Side-chain substitutions in a minibinder against an ASCH domain

The target was an ASCH domain-containing protein from Nostocales: MTTTIIKAISLHEPWATFIPMGLKKYETRSWYTSYRGQLLICAAKKISTSQKSTHNYLINKYQQLITQTDNYLEWQDLPFGCAVALVDLTACIKMTPQFINQQPETEIDTGDWKPGRFAWQLDNIRPIVPPMRVIGKQGLFNVEVDLSDYGLEAVA

The starting binder was a 66-residue minibinder: MSKKEREMLRELRLLKQQYRFTPKVLVIRYQFEIGEGLEAFKRETRAYLERLYRRDVRKIRRKYAQ

Predicted complex (target, then binder):
């Protein structure tokens, strides 16, 4: 039985869940990080009316990809307070107007894209099945987890 | 009903909620990345998640055994 320490970061819903859904591949932040490696994506517990409105707006906008009959993602079923994906953080890119202009609408809709901010490139996105309860913190934080319970491997 | 039983039932209820959410995300992701063979993927995913759910229910019940 082997646990490991994995870096984690918290996002508000619905943006946290958009990562394992495949809609969002960049996390946008006002700050740079030199960290590269495995990263747990955690859904914060915070709930607000504006978050629910954004969720419903994006579901409606991307309806053919998200809202097929059996797969409608209900706001109240989102995994608040859980880790939802394990990713590889492979780059932290300072946003320029040219870089922003290259991004697909799905990325623009799911991040805060402004010159001078930073795009954290997330690769090898692996959903956590089922979501794992995690107490979130601000910034990058450490989580002790046994990834083998989820069919995943930690890289030392 | 005992405190131990009440806590176990709460964990089982939360687990059920997580397994209601999980298939939706996996199927939506498959649609975004592949798109082809969606019905076969849905069947395979349902079967897989049912096995995992039963495993996780057993883990919870063992935790609260005795």
């Amino acid at each position: 039985m082997t646990t490991t320490i994995i870096k984690a970061i918290s996002l508000h819903e619905p943006w946290a869940t958009f990562i394992p859904m495949g809609l969002k591949k960049y996390e946008t932040r006002s700050w740079y990080t030199s960290y590269r490696g495995q990263l747990l994506i955690c859904a914060a517990k915070k709930i607000s009316t504006s978050q629910k409105s954004t969720h419903n707006y994006l579901i409606n906008k991307y309806q053919q990809l998200i809202t097929q009959t059996d797969n409608y993602l209900e706001w109240q079923d989102l995994p608040f307070g859980c880790a939802v994906a394990l990713v590889d953080l492979t780059a932290c890119i300072k946003m320029t107007p040219q870089f922003i202009n290259q991004q697909p609408e799905t990325e623009i809709d799911t991040g805060d894209w402004k010159p001078g901010r930073f795009a954290w490139q997330l690769d090898n996105i692996r959903p956590i099945v089922p979501p794992m309860r995690v107490i979130g913190k601000q910034g990058l934080f450490n989580v002790e987890v046994d990834l083998s319970d989820y069919g995943l491997e930690a890289v030392a | 009903m005992s405190k131990k039983e009440r806590e176990m039932l709460r964990e089982l209820r939360l687990l059920k909620q997580q397994y209601r959410f999980t298939p939706k995300v996996l199927v939506i992701r498959y649609q975004f990345e592949i798109g082809e063979g969606l019905e076969a993927f849905k069947r395979e995913t349902r079967a897989y998640l049912e096995r995992l759910y039963r495993r996780d229910v057993r883990k919870i019940r063992r935790k609260y055994a005795q």

The site combined a nonpolar patch around target Pro20 and Met21, a proline-rich loop from Pro127 to Pro131, and a more polar stretch from Asn71 to Asp77. The binder laid its first helix across these, while its second helix reached target Asp149. All structures and binding effects here were computed rather than measured, and they could be mistaken. Each variant was compared with the parent sequence, meaning the best design up to that point.

We begin with Q18G+P23Y+I28F, all in the first helix. Binder Gln18 had rested on target Pro131 and hydrogen-bonded to its backbone, Pro23 had no steady partner, and Ile28 had touched target Met21, Ile66 and Asn71. The bottom line was improved predicted binding, and this became the parent sequence. Phe28 spread across target Met21, Leu23, Tyr62, Gln63 and Ile66, whereas Gly18 and Tyr23 only grazed the surface. The ring plausibly filled that patch better, though removing a proline may also have steadied the helix.

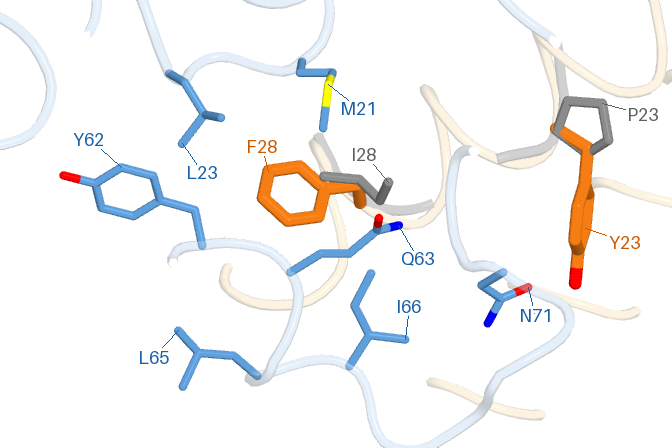
I28F and P23Y near target Met21, Tyr62, Ile66 and Asn71, with old side chains gray, new ones orange and target residues blue. Throughout, dashed lines are the polar contacts of just the one model drawn; the discussion ignores those that don't recur across predictions.

In F28K+K42L, the substitutions replaced that ring and the second helix's Lys42, which had hydrogen-bonded to target Gln68. The predicted verdict was unfavorable, and the parent stayed. Lys28 reached the backbone of target Asn71 but kept only Met21 from the ring's patch, and Leu42 lost the hydrogen bond. A charge probably suited the greasy patch poorly, although either change could have contributed.

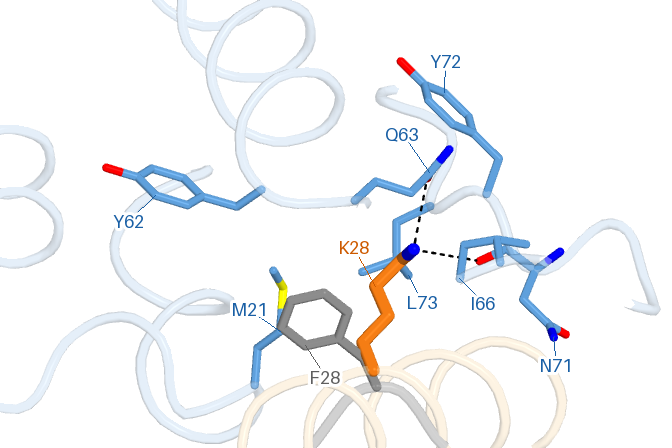
F28K among target Met21, Tyr62, Ile66 and Asn71.

Next came Y19F+K42R. Binder Tyr19 had leaned on target Pro130, and Lys42 had bonded to target Gln68. Computed target engagement was comparable to the parent's, so neither substitution was kept. Phe19 still met Pro130, and Arg42 still bonded to Gln68, suggesting that these conservative replacements could do the same jobs.

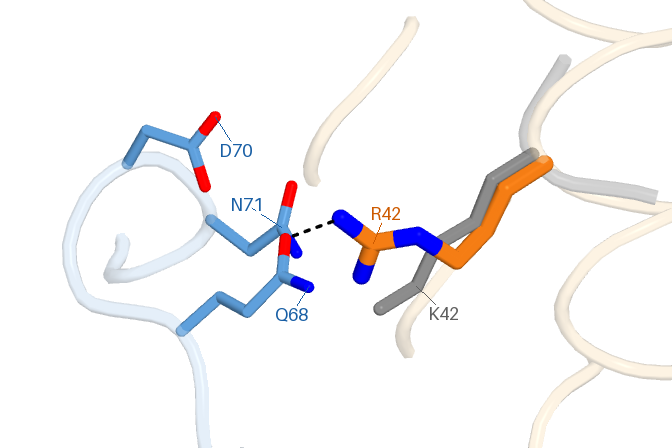
K42R beside target Gln68, Asp70 and Asn71.

V25W+F28P changed binder Val25, which had sat on target Pro20 and Met21, along with Phe28 on the adjoining patch. According to the prediction, the binder became far worse at holding the target, and the variant was dropped. No reliable pose emerged from which to read contacts. Tryptophan may have been too bulky, and proline, lacking a backbone amide hydrogen, may have disrupted the helix.

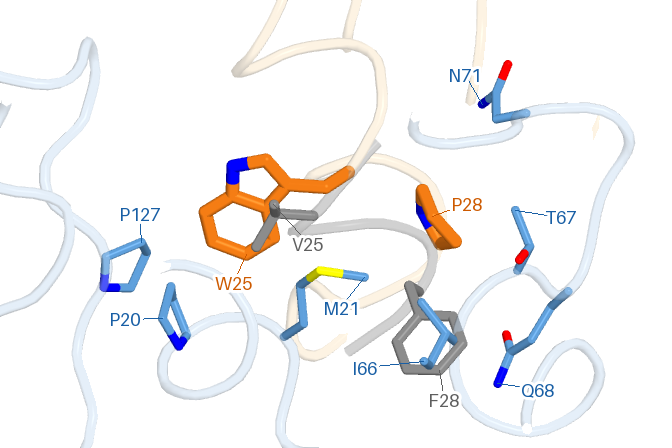
V25W and F28P with target Pro20, Met21, Ile66 and Asn71.

Now consider F21Y+V27Y. Binder Phe21 had nestled among target Thr17, Leu73, Leu78, Pro79 and Pro131, while Val27 had touched target Asn71. The modeled complex suggested tighter binding, and this became the parent sequence. Tyr21 hydrogen-bonded to target Thr17 and kept most of the ring's neighbors, exchanging Leu78 for Val84. Tyr27 stayed on target Asn71, where binder Tyr23 now settled too. A hydroxyl finding a polar partner in a mostly nonpolar pocket was an attractive explanation, but Tyr27 may have shared the credit.

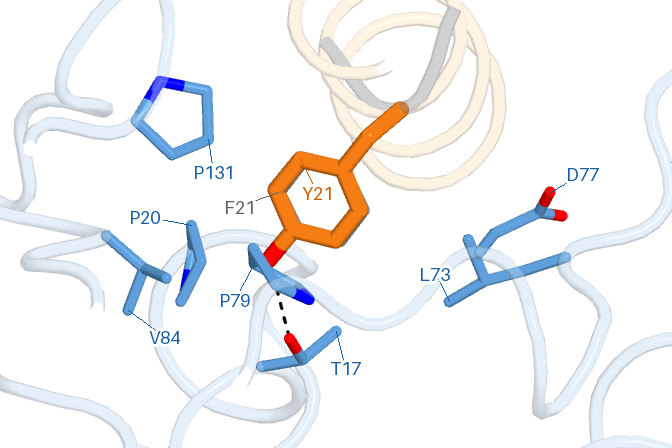
F21Y among target Thr17, Leu73, Pro79, Val84 and Pro131.

T22A+Q31A trimmed binder Thr22, which had touched target Val129, and Gln31, which had touched target Ile66. For this binder, the pair was predicted to be neutral, and it was not kept. Ala22 still reached Val129, while Ala31 only brushed Ile66. Apparently neither polar group contributed much.

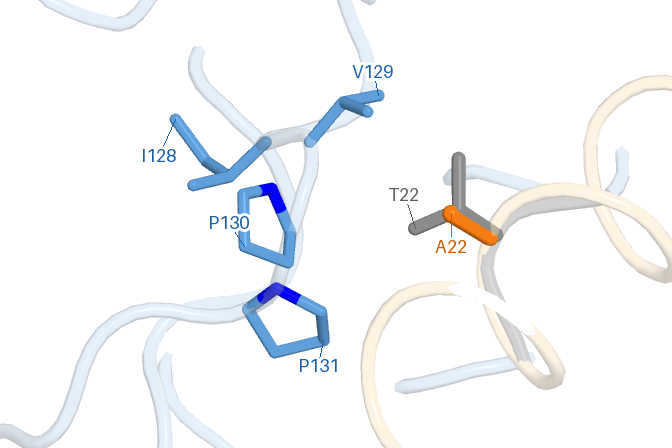
T22A beside target Ile128, Val129, Pro130 and Pro131.

V25W+Y27Q+K42N altered the binder residues that had met target Pro20 and Met21, Asn71, and Gln68, respectively. The bottom line was much poorer predicted binding, and the parent stood. The binder could not be placed with confidence, so its contacts offered no explanation. Trp25 had now appeared in two large losses, hinting at crowding, though both times it had company.

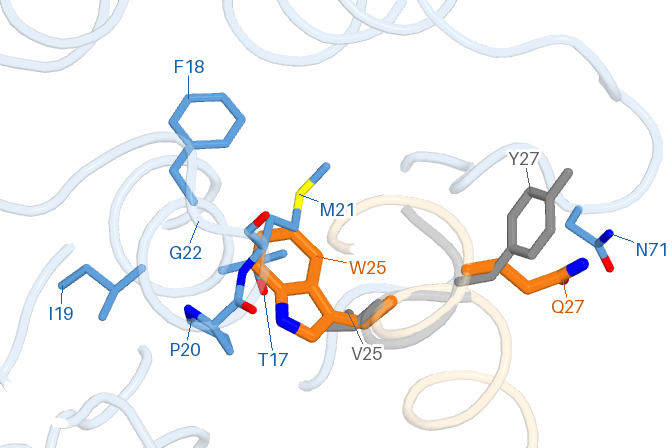
V25W and Y27Q, laid onto the parent's pose, near target Pro20, Met21 and Asn71.

L15E+Y19H lay along the target's proline-rich loop, where binder Leu15 had skimmed Pro130 and Tyr19 had covered Val129 and Pro130. Here the computed verdict was unfavorable, and both were discarded. Glu15 remained peripheral, His19 kept only Pro130, and binder Tyr23 slipped off target Asn71. A smaller, more polar ring and a nearby charge may have been poor matches for this nonpolar loop.

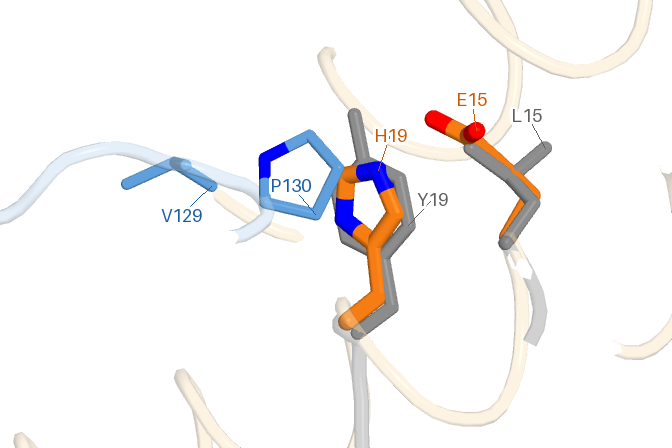
Y19H and L15E beside target Val129 and Pro130.

Then came L26K+R55Q. Binder Leu26 had rested on target Pro127, and Arg55, in the second helix, had bonded to the backbone of target Asp149. Predicted engagement was about level with the parent's, which was retained. Lys26 made only glancing contact, Gln55 had no steady partner, and binder Lys59 lost its salt bridge to Asp149. These interactions therefore seemed to carry little weight.

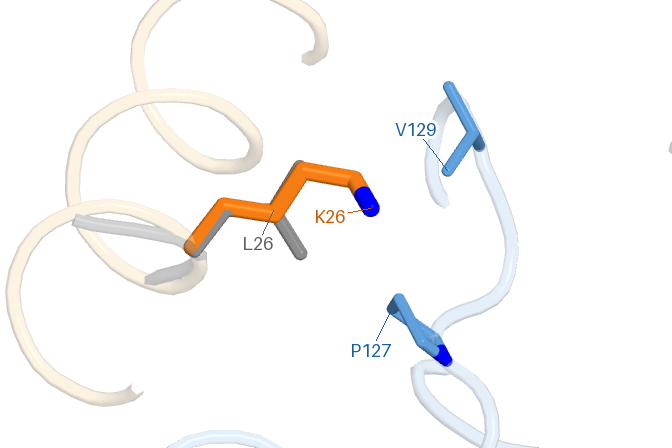
L26K next to target Pro127 and Val129.

In G18L+Q31A, binder Gly18 had scarcely reached target Pro130 and Pro131, and Gln31 had lain against target Ile66. According to the prediction, the binder held the target no better or worse, so the parent remained. Leu18 settled on Pro131 and Ala31 still met Ile66, but binder Tyr19 lost target Val129. Small gains and losses along the loop may have canceled.

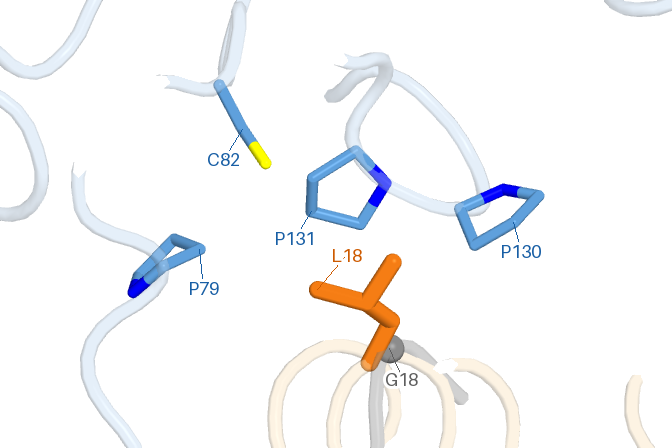
G18L near target Pro79, Pro130 and Pro131.

Q31A+Y48R paired the same trim over target Ile66 with a change at the second helix's Tyr48, which had no lasting target contact. The modeled complex suggested unchanged binding, and neither was adopted. Ala31 kept Ile66, and Arg48 stayed unengaged, presumably because it lay outside the interface.

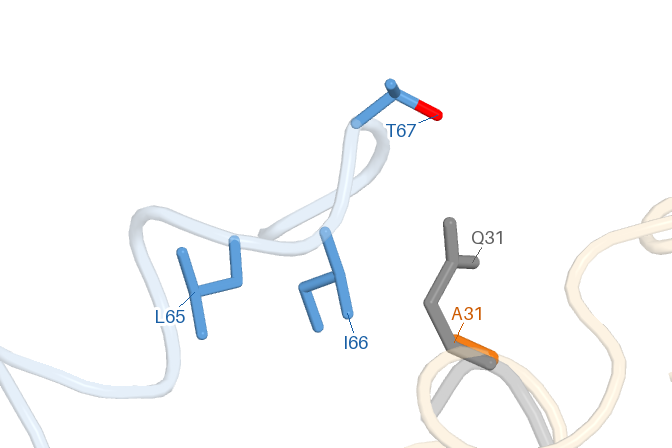
Q31A beside target Leu65, Ile66 and Thr67.

G18L+R29F changed the barely engaged Gly18 together with binder Arg29, which had lain on target Met21 and Ile125 and hydrogen-bonded to the Ile125 backbone. This pair was predicted to hinder binding and was set aside. Leu18 again met target Pro131, while Phe29 touched target Met21 and Gly22 but lost Ile125. Since Leu18 had been tolerated earlier, Phe29 was the likelier cause.

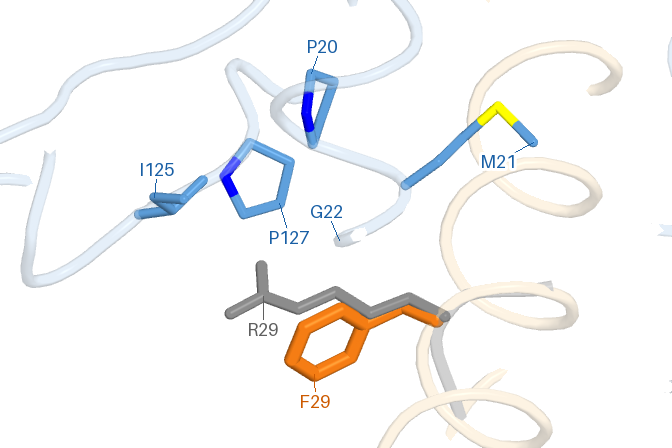
R29F among target Met21, Gly22 and Ile125.

Take K24H+V25L. Binder Lys24 had stretched along target Asn71, Tyr72 and Leu73, bonding to the Tyr72 backbone and forming a salt bridge with Asp77. Val25 had sat on target Pro20 and Met21. The bottom line was far poorer predicted binding, so the parent was kept. His24 bonded to Asn71 and touched Leu73 but gave up Tyr72 and Asp77, although binder Arg20 picked up the latter. Leu25 added target Pro127, which binder Leu26 lost. Losing lysine's reach and charge, enlarging position 25, or both could have been responsible.

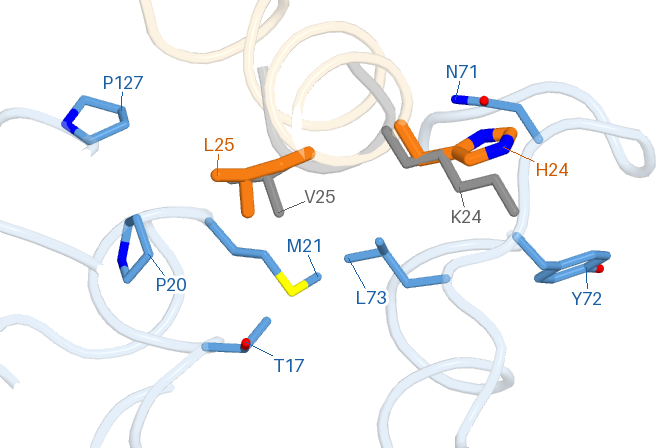
K24H and V25L with target Pro20, Met21, Asn71, Tyr72 and Leu73.

Y27L+F32L replaced two binder rings, Tyr27 on target Asn71 and Phe32 on target Gly22, Leu23 and Thr106. The predicted verdict was neutral, leaving the parent in place. The leucines kept those partners except Thr106, and binder Arg55 lost its bond to target Asp149. Nonpolar bulk seemed sufficient at both positions.

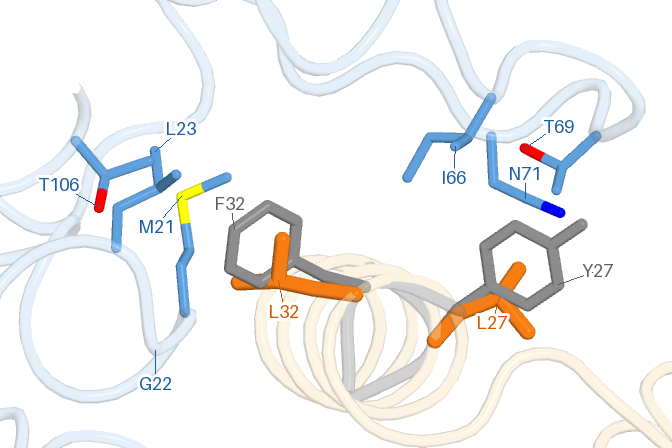
F32L and Y27L near target Gly22, Leu23, Asn71 and Thr106.

Y27F+R29W revisited binder Tyr27, on target Asn71, and Arg29, on target Met21 and Ile125. Computed engagement was comparable to the parent's, and the variant was not carried forward. Phe27 kept Asn71, while Trp29 kept only Met21. Arginine's backbone hydrogen bond thus appeared dispensable in this setting. The contacts did not explain why this variant fared better than the one with Phe29.

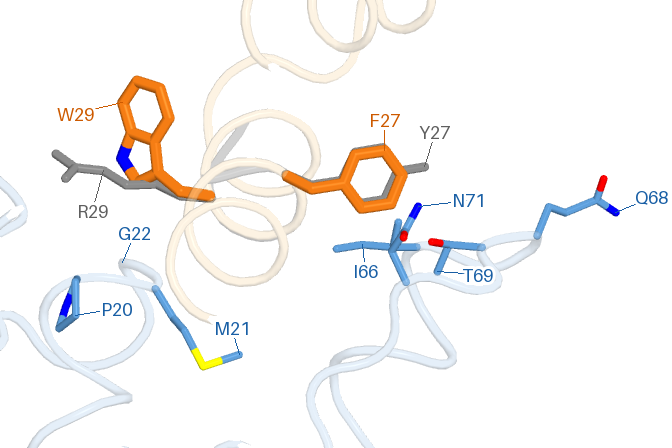
R29W and Y27F near target Pro20, Met21 and Asn71.

R29A+E33R+L38F changed that same arginine, binder Glu33, which had formed a salt bridge with target Lys25, and Leu38, an unengaged second-helix residue. According to the prediction, the binder held the target less well, and the parent stayed. Ala29 retained only target Met21, and neither Arg33 nor Phe38 found a steady partner. Shortening position 29 and placing a positive charge near the target's lysine were both plausible costs.

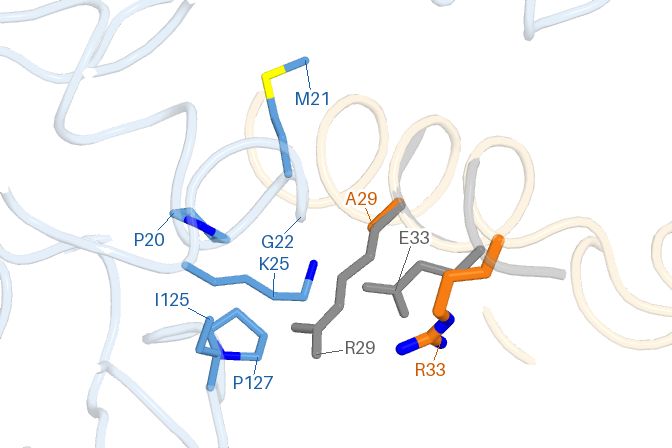
R29A and E33R with target Met21, Lys25 and Ile125.

In Y21F+R29V+L38Y, binder Tyr21 had bonded to target Thr17, Arg29 had spanned target Met21 and Ile125, and Leu38 had no regular partner. The modeled complex suggested looser binding, and the variant was dropped. Phe21 lost the Thr17 hydrogen bond and target Val84, Val29 lost Ile125, and Tyr38 stayed unengaged. This fitted a useful role for the Tyr21 hydroxyl without isolating it.

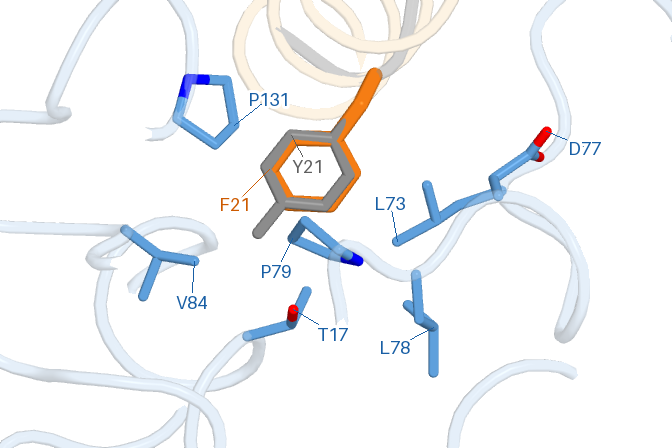
Y21F among target Thr17, Leu73, Pro79 and Val84.

T22W+Y27Q replaced binder Thr22, on target Val129, and Tyr27, on target Asn71. For this binder, the pair was predicted to hinder binding severely, and it was rejected. Yet Trp22 touched target Pro20, Val84 and the loop from Pro127 to Pro131, bonding to the Ile128 backbone, while Gln27 bonded to Asn71. Meanwhile binder Tyr21 lost Val84 and Tyr23 lost Asn71. The large ring may have wedged the helix out of its seat, but Gln27, present in an earlier large loss, could not be cleared.

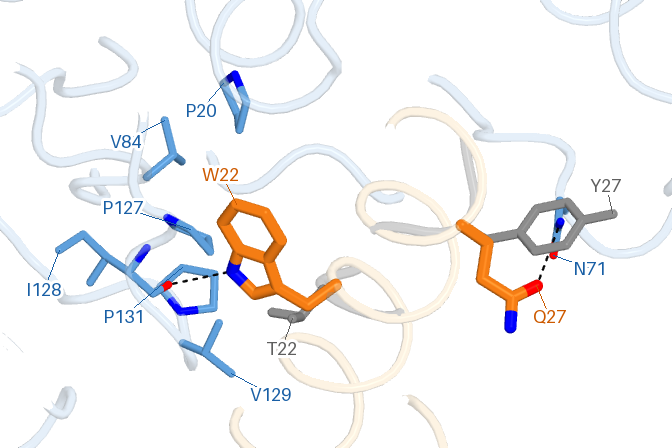
T22W and Y27Q near target Pro20, Asn71, Val84, Ile128 and Val129.

The best design overall carried Q18G+F21Y+P23Y+V27Y+I28F: MSKKEREMLRELRLLKQGYRYTYKVLYFRYQFEIGEGLEAFKRETRAYLERLYRRDVRKIRRKYAQ

Its predicted binding was far better than that of the starting binder, and its interface was modeled with confidence.

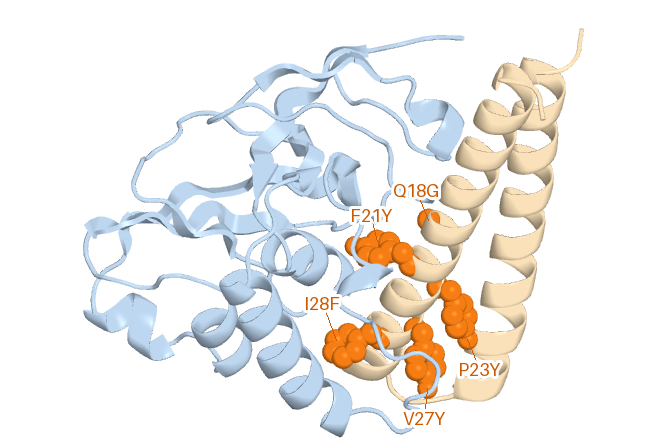
The whole final complex, with the target pale blue, the binder pale orange and side chains that differ from the start as orange spheres.

So what did this target want? The predictions favored an interface carried by binder positions 21, 24, 25 and 28 on the first helix. That meant a tyrosine at 21 bonding to target Thr17, a long, positive lysine at 24 reaching target Tyr72 and Asp77, a compact valine at 25 over target Pro20 and Met21, and a phenylalanine at 28 covering the target patch around Met21 and Ile66. In support, they favored tyrosine or phenylalanine at binder position 19, a small residue at 22, arginine at 29 with tryptophan tolerated, and glutamate at 33 facing target Lys25. Aromatic residues or leucine served at 27 and 32, while 18, 26, 31, 48 and 55 appeared forgiving.

The predictions disfavored variants with extra bulk at binder position 22 or 25, histidine at 24, lysine or proline at 28, glutamine at 27, a reversed charge at 33, or greater polarity at 15 and 19. Because the substitutions came in groups, each of these preferences remained an inference. Overall, the predictions favored side chains matched in size and chemistry to their own patch of the target, and touching more of the surface was not enough.